# Fitting a Minibinder to a Tox-PL-2 Domain

A tryptophan in a loop offers its broad indole ring at the binding site of our target, a Tox-PL-2 domain-containing protein from Cyanobacteriota. We examine how mutations in a helical minibinder of 94 residues suit this ring and the rest of the site. Every structure, and every gain, loss or lack of change in binding, is computed rather than measured.

Target sequence: MIETDFEIYLYLKIGGQLSTLSLDQSSLDEIREEIAKIASLYGVFQCVECSQAIKEFLTVKNVHGKQIKLDLERQDLPWSVIYDLRRQQQIATNGYHQGISITIDEQEIVFDNIDCSGVNRQEWLQNLTSPTLELGIGSFKIIEEEF

Starting binder: EEEEDETEEERRRRIERLVLEAWKRLILRSLRAVRDAAIEYLEALGRDEDAEEVRRVFREAKRRLDEHPEDFSGQRLDQGEYQEAIRRIVRRNQ

The predicted pose of the binder on its target:
Amino acid sequence: MIETDFEIYLYLKIGGQLSTLSLDQSSLDEIREEIAKIASLYGVFQCVECSQAIKEFLTVKNVHGKQIKLDLERQDLPWSVIYDLRRQQQIATNGYHQGISITIDEQEIVFDNIDCSGVNRQEWLQNLTSPTLELGIGSFKIIEEEF
Amino acid sequence: EEEEDETEEERRRRIERLVLEAWKRLILRSLRAVRDAAIEYLEALGRDEDAEEVRRVFREAKRRLDEHPEDFSGQRLDQGEYQEAIRRIVRRNQ
């Protein structure tokens, strides 16, 4: 309870949004809940395993989506990490991250091992940074695969 | 144009230094954000001594960042000693 109160406070203080982007209830509510359960089984640095499990679940349910892979350019430089701004933590040490998106009520919602309950794609991308992105000398190469 | 006389190795080392400094700034911004949120939370509850302890934990973390930045990378950083130390202070006496 008290631990939860501070974690919520910290999340909101750093620029997180508690309810606005996830208030969009849809006909896929049951699917979204199952994705969150699946994603919650994976820790930081397990984005590949998490995405694979979500994709397999969605395939069984005949739900179409995208596998979205982020690959940081200039990985030849040191400190090629991906940093999550809302959680104030590094989520990748090799410049690589991925997630699964589905369209819910005309919005692309991305799920990964970090945002297990899903966030819209723009917010997902804007929340990730790296030293090279901060310097303006690199970018994410985005590779999408529909399924 | 000012860098035409620079060797490729010199240029690469200069860029690597800039990247390291950018990474340090990113981490420092993170340390400060967590510090400030914890202090605001604790002071709102009247726990001023705990807020001072958070400041001490931050100063040590900043010193480590300056001297051993590699301690803040990899699997250890995200649930690392700093954020856990802050959370431990917050949870105290609850």

The binder's long first helix runs past target Trp79, Pro131 and Leu135, crosses the strand residues Tyr83 and Gln88, and reaches a target helix bearing Phe6, Tyr9 and Lys13. A binder loop and the third helix add further contacts. Each mutant is made from, and compared with, the best design so far, called the incumbent.

## The target's N-terminal helix

Engagement of the target by the I27P, A33G, E40L mutant is predicted to wane sharply, and the starting design remains the incumbent. Leucine cannot reproduce binder Glu40's hydrogen bond to target Tyr9 or its salt bridge with Lys13. Proline and glycine, replacing residues that only graze the target, may also destabilize the first helix. The mutant has no reliable modelled position, and the blame cannot be divided among its mutations.

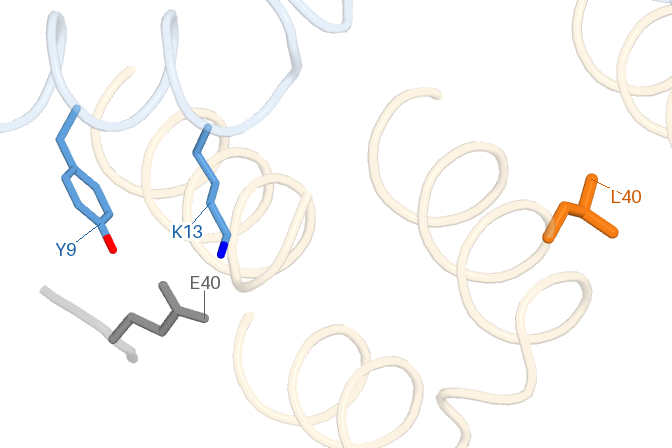
E40L is laid onto the earlier design's pose beside target Tyr9 and Lys13, with the old side chain gray, the new one orange and target residues blue. Throughout, dashed lines are the polar contacts of just the one model drawn; only those that persist from model to model count as bonds in the text.

Together, L20I, A37V and R91L likely make a looser binder, so none is kept. In the incumbent, Leu20 rests on target Trp79, Ala37 on target Lys13 and Arg91 on target Glu3. The new contacts are uncertain. Isoleucine and valine branch close to the backbone and may fit the first helix poorly, although neither is tested alone.

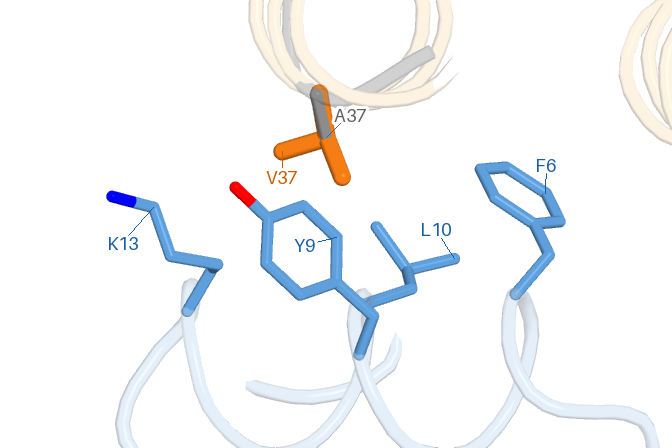
A37V is shown with target Phe6, Tyr9, Leu10 and Lys13.

When R91M alone goes into the third helix, predicted affinity holds and the incumbent stays. Arginine lies against target Glu3, whereas methionine only brushes Thr4. A positive charge at this position appears dispensable despite the acidic neighbor.

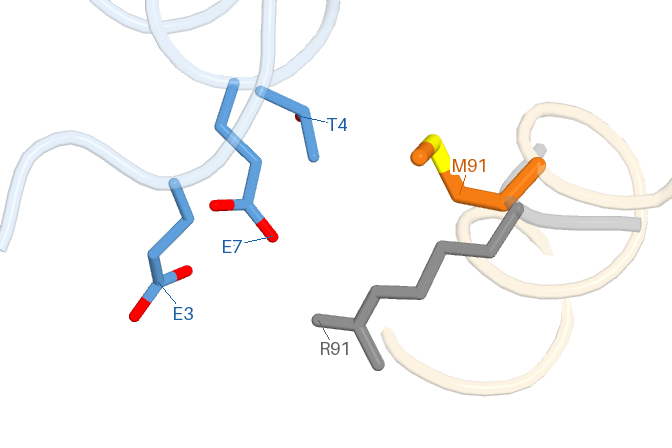
R91M is shown with target Glu3, Thr4 and Glu7.

## The central strands and the flanks

The computed effect of R12K on binding is neutral, and arginine is retained. Early in the first helix, binder Arg12 forms a salt bridge with target Asp76 and a hydrogen bond to its backbone, while lysine scarcely reaches that residue. Arginine also sits near the like charge of target Arg74, so the lost attraction may be offset by relief from repulsion.

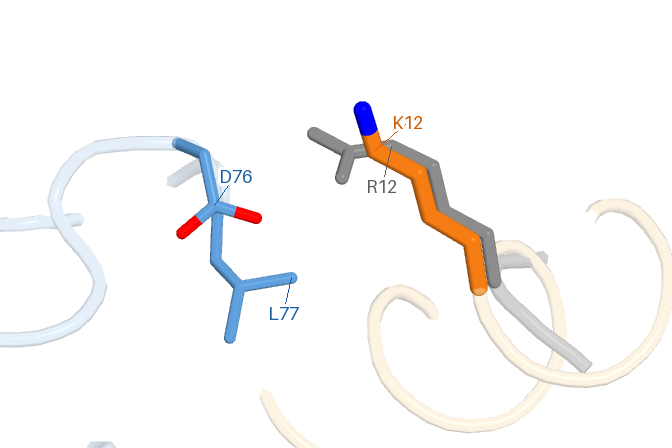
R12K is shown with target Asp76 and Leu77.

Modelled engagement weakens with S30H, which is discarded. Binder Ser30, midway along the first helix, nestles against target Tyr83 and Gln88 and hydrogen-bonds to them. The histidine mutant cannot be placed with confidence, but a plausible reading is that its ring needs more room than the strands allow.

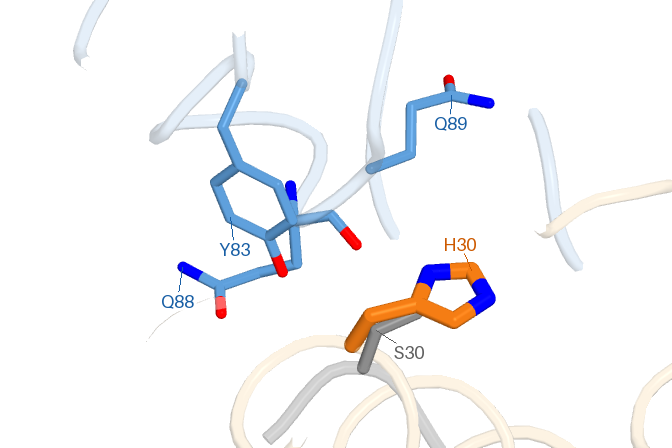
S30H is shown with target Tyr83, Gln88 and Gln89.

R91H likely makes the binder neither tighter nor looser, and it is not adopted. Histidine leans on target Thr4 where arginine leans on Glu3. Taken with the methionine result, this suggests a tolerant position at the edge of the interface.

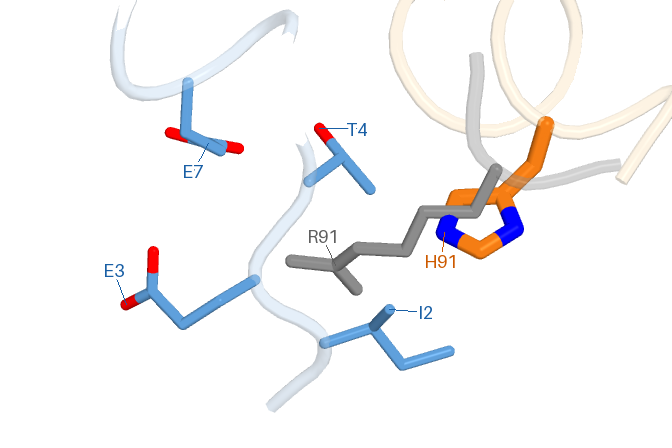
R91H is shown with target Ile2, Glu3, Thr4 and Glu7.

With S30I in the binder, predicted affinity falls steeply, and serine stays. No dependable arrangement emerges for the mutant. Isoleucine has no hydroxyl to offer target Tyr83 and Gln88, and it adds bulk close to the backbone. Both replacements at this position therefore point to a need for a small side chain.

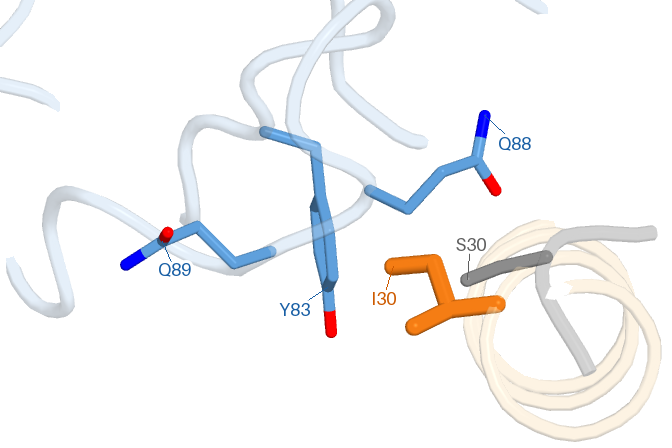
S30I is shown with target Tyr83, Gln88 and Gln89.

The predicted effect of A22L is unfavorable, leaving the incumbent in place. Binder Ala22, in the first helix, sets its methyl group against target Pro131 and Leu135. Leucine matches their nonpolar character but may extend too far, an inference that its uncertain placement cannot confirm.

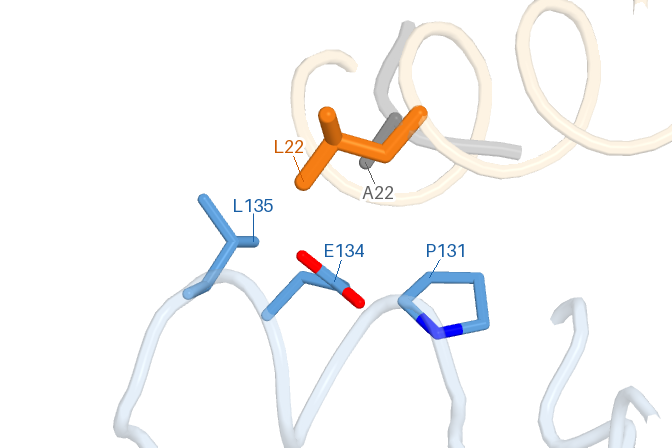
A22L is shown with target Pro131, Glu134 and Leu135.

Engagement by the F72Q mutant is expected to persist essentially unchanged, and phenylalanine is retained. In the binder loop, Phe72 hydrogen-bonds through its backbone to target Gln90, whereas glutamine rests on target Trp79. Binder Ser30 also gains a hydrogen bond to the backbone of target Gln88. These exchanges seem to balance.

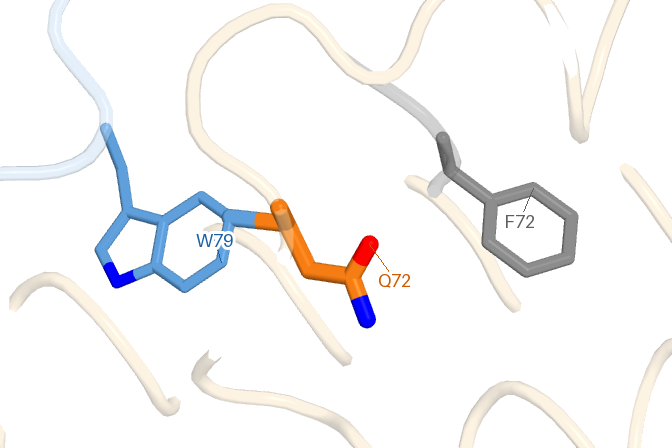
F72Q is shown with target Trp79, the old binder laid onto the new pose.

Combining R12V, R29Y and R91D likely gives a much looser binder, and the set is dropped. It removes the charges behind the salt bridges from binder Arg12 to target Asp76 and from binder Arg29 to target Glu134. It also puts an acid at the position facing target Glu3. Poorer charge complementarity is a reasonable explanation, though no trustworthy structure supports it or singles out one mutation.

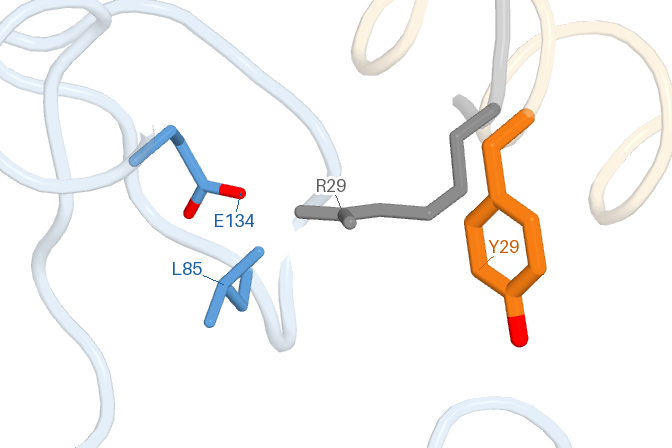
R29Y is laid onto the earlier design's pose with target Leu85 and Glu134.

When Q94N shortens the binder's last side chain, computed affinity holds, and the incumbent is unchanged. Glutamine only skims target Glu3, and asparagine makes no lasting contact, so little appears to be at stake.

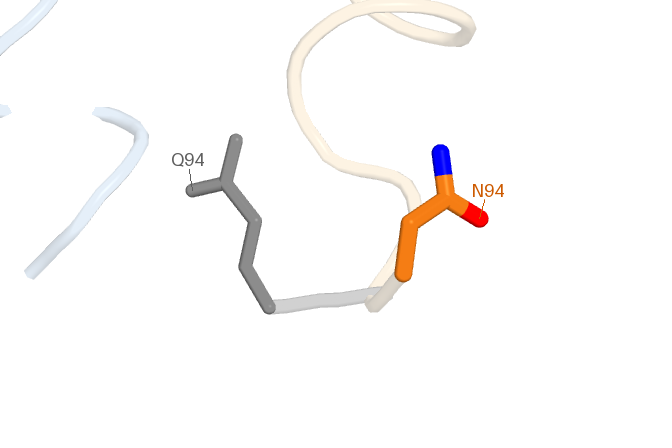
Q94N is shown with the old binder laid onto the new pose and no target residue close enough to draw.

## The nonpolar face of the first helix

The predicted effect of V34F is favorable, and this mutant becomes the incumbent. Binder Val34 hardly reaches target Leu10 and Gln88, but phenylalanine settles against Phe6 and Leu10. The ring seems to fill a hydrophobic space that valine leaves open.

Other contacts adjust as well. The backbones of binder Leu26 and Ser30 gain hydrogen bonds to target Tyr83, and Leu26 meets target Pro131. Meanwhile, the Ser30 side chain loses its hydrogen bonds, and binder Arg29 loses its salt bridge to target Glu134. A design can thus improve while giving up polar contacts.

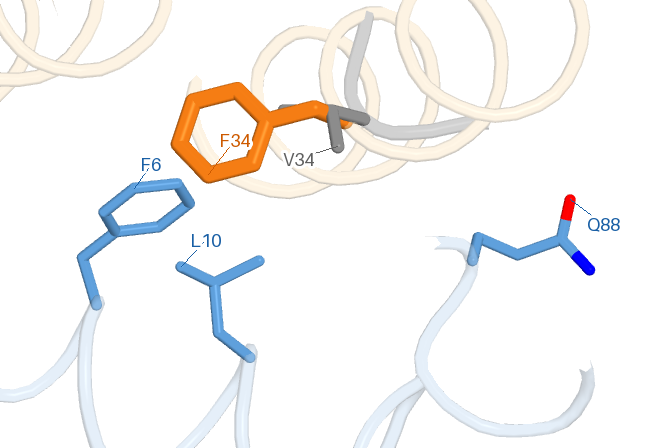
V34F is shown with target Phe6, Leu10 and Gln88.

Predicted engagement drops sharply for the L18T, L26F, F72D mutant, so the V34F design stands. Binder Leu18 and Phe72 have only glancing contact with target Leu135 and Gln90, respectively, while binder Leu26 fits among target Tyr83, Thr129 and Pro131. A rigid ring might crowd that space, but the mutant's position is unresolved and the polar substitutions could also contribute.

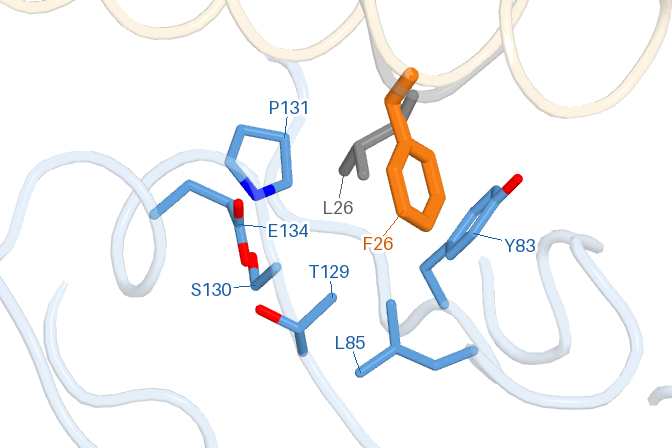
L26F is laid onto the earlier design's pose with target Tyr83, Leu85, Thr129, Ser130, Pro131 and Glu134.

A22V, W23F and A33V together likely make a much tighter binder, and all three join V34F in the incumbent. Binder Val22 keeps alanine's contacts with target Pro131 and Leu135 and adds Glu134. Binder Phe23 stays on target Trp79 and Val81, giving up tryptophan's contact with Pro131 and hydrogen bond to Gln90. Binder Val33, like the alanine it replaces, lies against target Gln88.

Elsewhere, binder Ala37 reaches target Tyr9, binder Pro69 replaces Ser73 against target Trp79, and the backbone of binder Gln75 hydrogen-bonds to target Gln90. Compact valine may fit at position 22 where the longer leucine does not, but the gain can be credited only to the set.

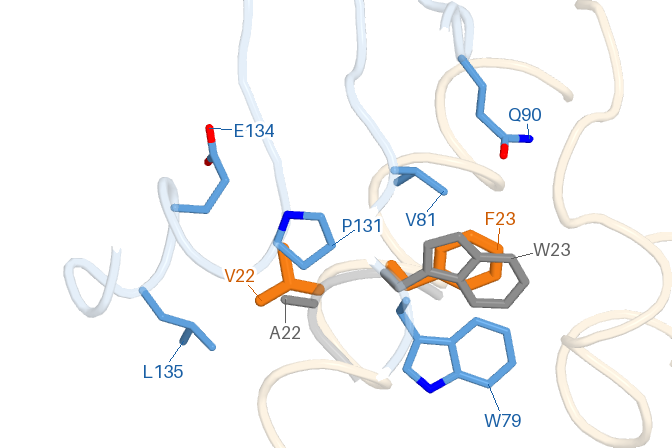
W23F and A22V are shown with target Trp79, Val81, Gln90, Pro131, Glu134 and Leu135.

## The target's tryptophan loop and the binder loop

When V19Y enters the first helix, predicted affinity falls greatly, and valine is kept. Binder Val19 lies against target Trp79 and Leu135. Tyrosine instead touches target Leu77, Pro78 and Pro131 and hydrogen-bonds to the backbone of Trp79 and Val81. However, binder Arg12 loses its hold on target Asp76, and binder Ile15 leaves target Leu77. The large ring apparently makes its contacts by displacing this end of the helix.

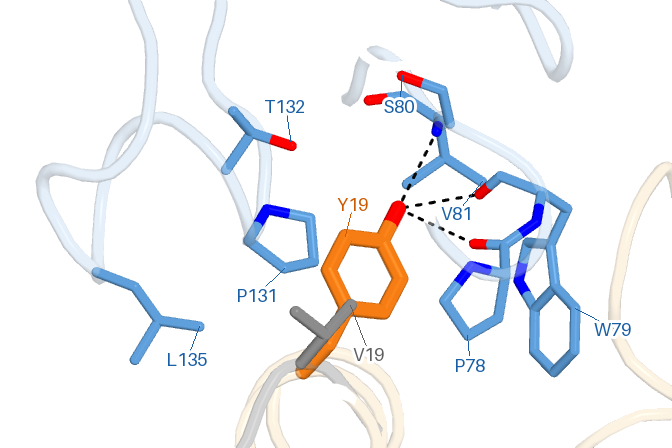
V19Y is shown with target Pro78, Trp79, Ser80, Val81, Pro131, Thr132 and Leu135.

The computed effect of S73V is favorable, and it is carried into a new incumbent. In the binder loop, Ser73 only grazes target Val81, Gln90 and Thr93, while valine sits against Trp79 and Thr93. Its methyl groups probably complement the indole ring better than a hydroxyl does. Binder Ser30 also regains a hydrogen bond to target Tyr83.

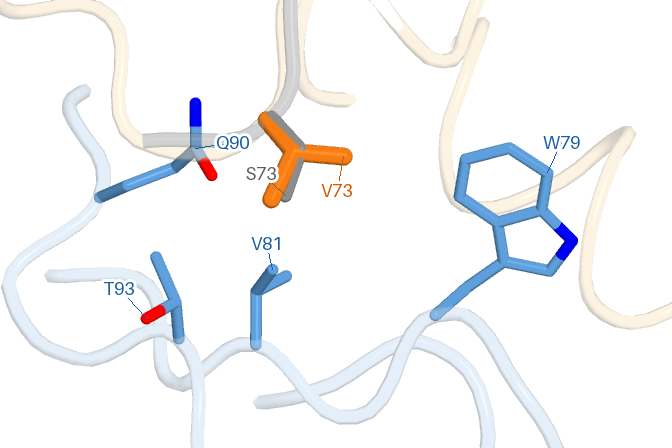
S73V is shown with target Trp79, Val81, Gln90 and Thr93.

Engagement by the D5G, Q75L, G80L mutant is predicted to wane, and these loop mutations are set aside. Binder positions 5 and 80 have no consistent target contact before or after. Binder Leu75 reaches target Val44 and Phe45, where glutamine only brushes Gln90.

Binder Ser30 and Val33 gain packing against target Gln88 and Ile14, respectively, but binder Leu77 loses its packing on both, and binder Ala37 leaves target Lys13. The new hydrophobic contact may come at the price of a rearranged loop, though no single mutation can be blamed.

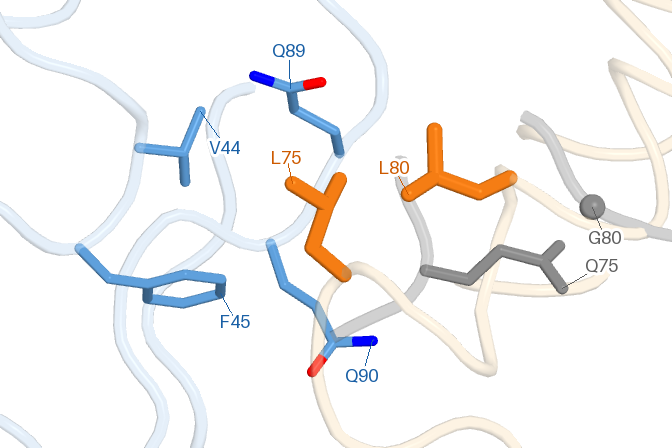
Q75L and G80L are shown with target Val44, Phe45, Gln89 and Gln90.

E70M likely makes the binder looser than the incumbent and is not kept. Binder Glu70, in the loop, rests on target Trp79, whereas methionine moves to target Leu77 and Pro78. Binder Ile15 shifts from target Leu77 to Trp79, and binder Val19 and Phe23 pick up target Pro131 and Pro78, respectively. Binder Arg12 again parts from target Asp76. Since R12K gives up that interaction without evident cost, the broader rearrangement is the likelier cause.

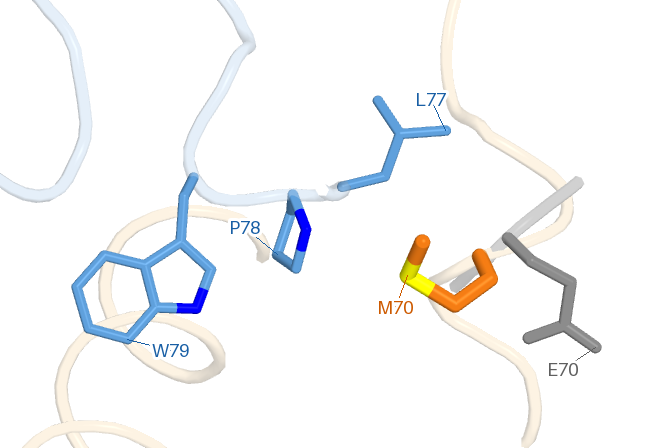
E70M is shown with target Leu77, Pro78 and Trp79.

## The whole interface

The best design carries A22V, W23F, A33V, V34F and S73V. It is predicted to bind far better than the starting binder, and its interface is modelled with confidence.

Final binder: EEEEDETEEERRRRIERLVLEVFKRLILRSLRVFRDAAIEYLEALGRDEDAEEVRRVFREAKRRLDEHPEDFVGQRLDQGEYQEAIRRIVRRNQ

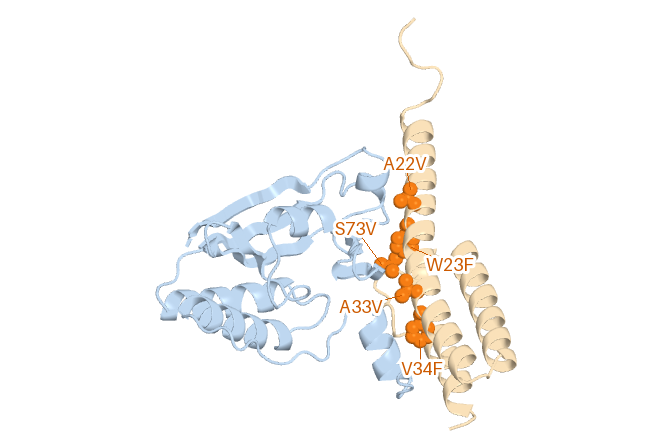
The final complex is shown with the target pale blue, the binder pale orange and the side chains that differ from the start as orange spheres.

The predictions favor a nonpolar helical face whose side chains are sized to the target. An aromatic ring at binder position 34 suits target Phe6 and Leu10. Target Trp79 is well served by compact valines at binder positions 19 and 73, alongside binder Leu20, Phe23, Pro69 and Glu70. Binder Val22, Phe23 and Val33 are favored as a group.

At the central strands, the models prefer a small serine at binder position 30, with binder Leu26 against target Tyr83 and the binder loop's backbone bonded to target Gln89 and Gln90. Salt bridges from binder Arg12, Glu40 and Arg87 to target Asp76, Lys13 and Glu7 persist, although none is shown to be essential. Binder positions 91 and 94 tolerate the single mutations tried.

The predictions argue against bulk at binder positions 19 and 30, leucine at 22 and methionine at 70. More tentatively, because the evidence comes from combined mutations, they discourage breaking the first helix or stripping several positive charges that face the target's acids. Above all, they favor new packing that leaves the neighboring helix and loop seated on the target.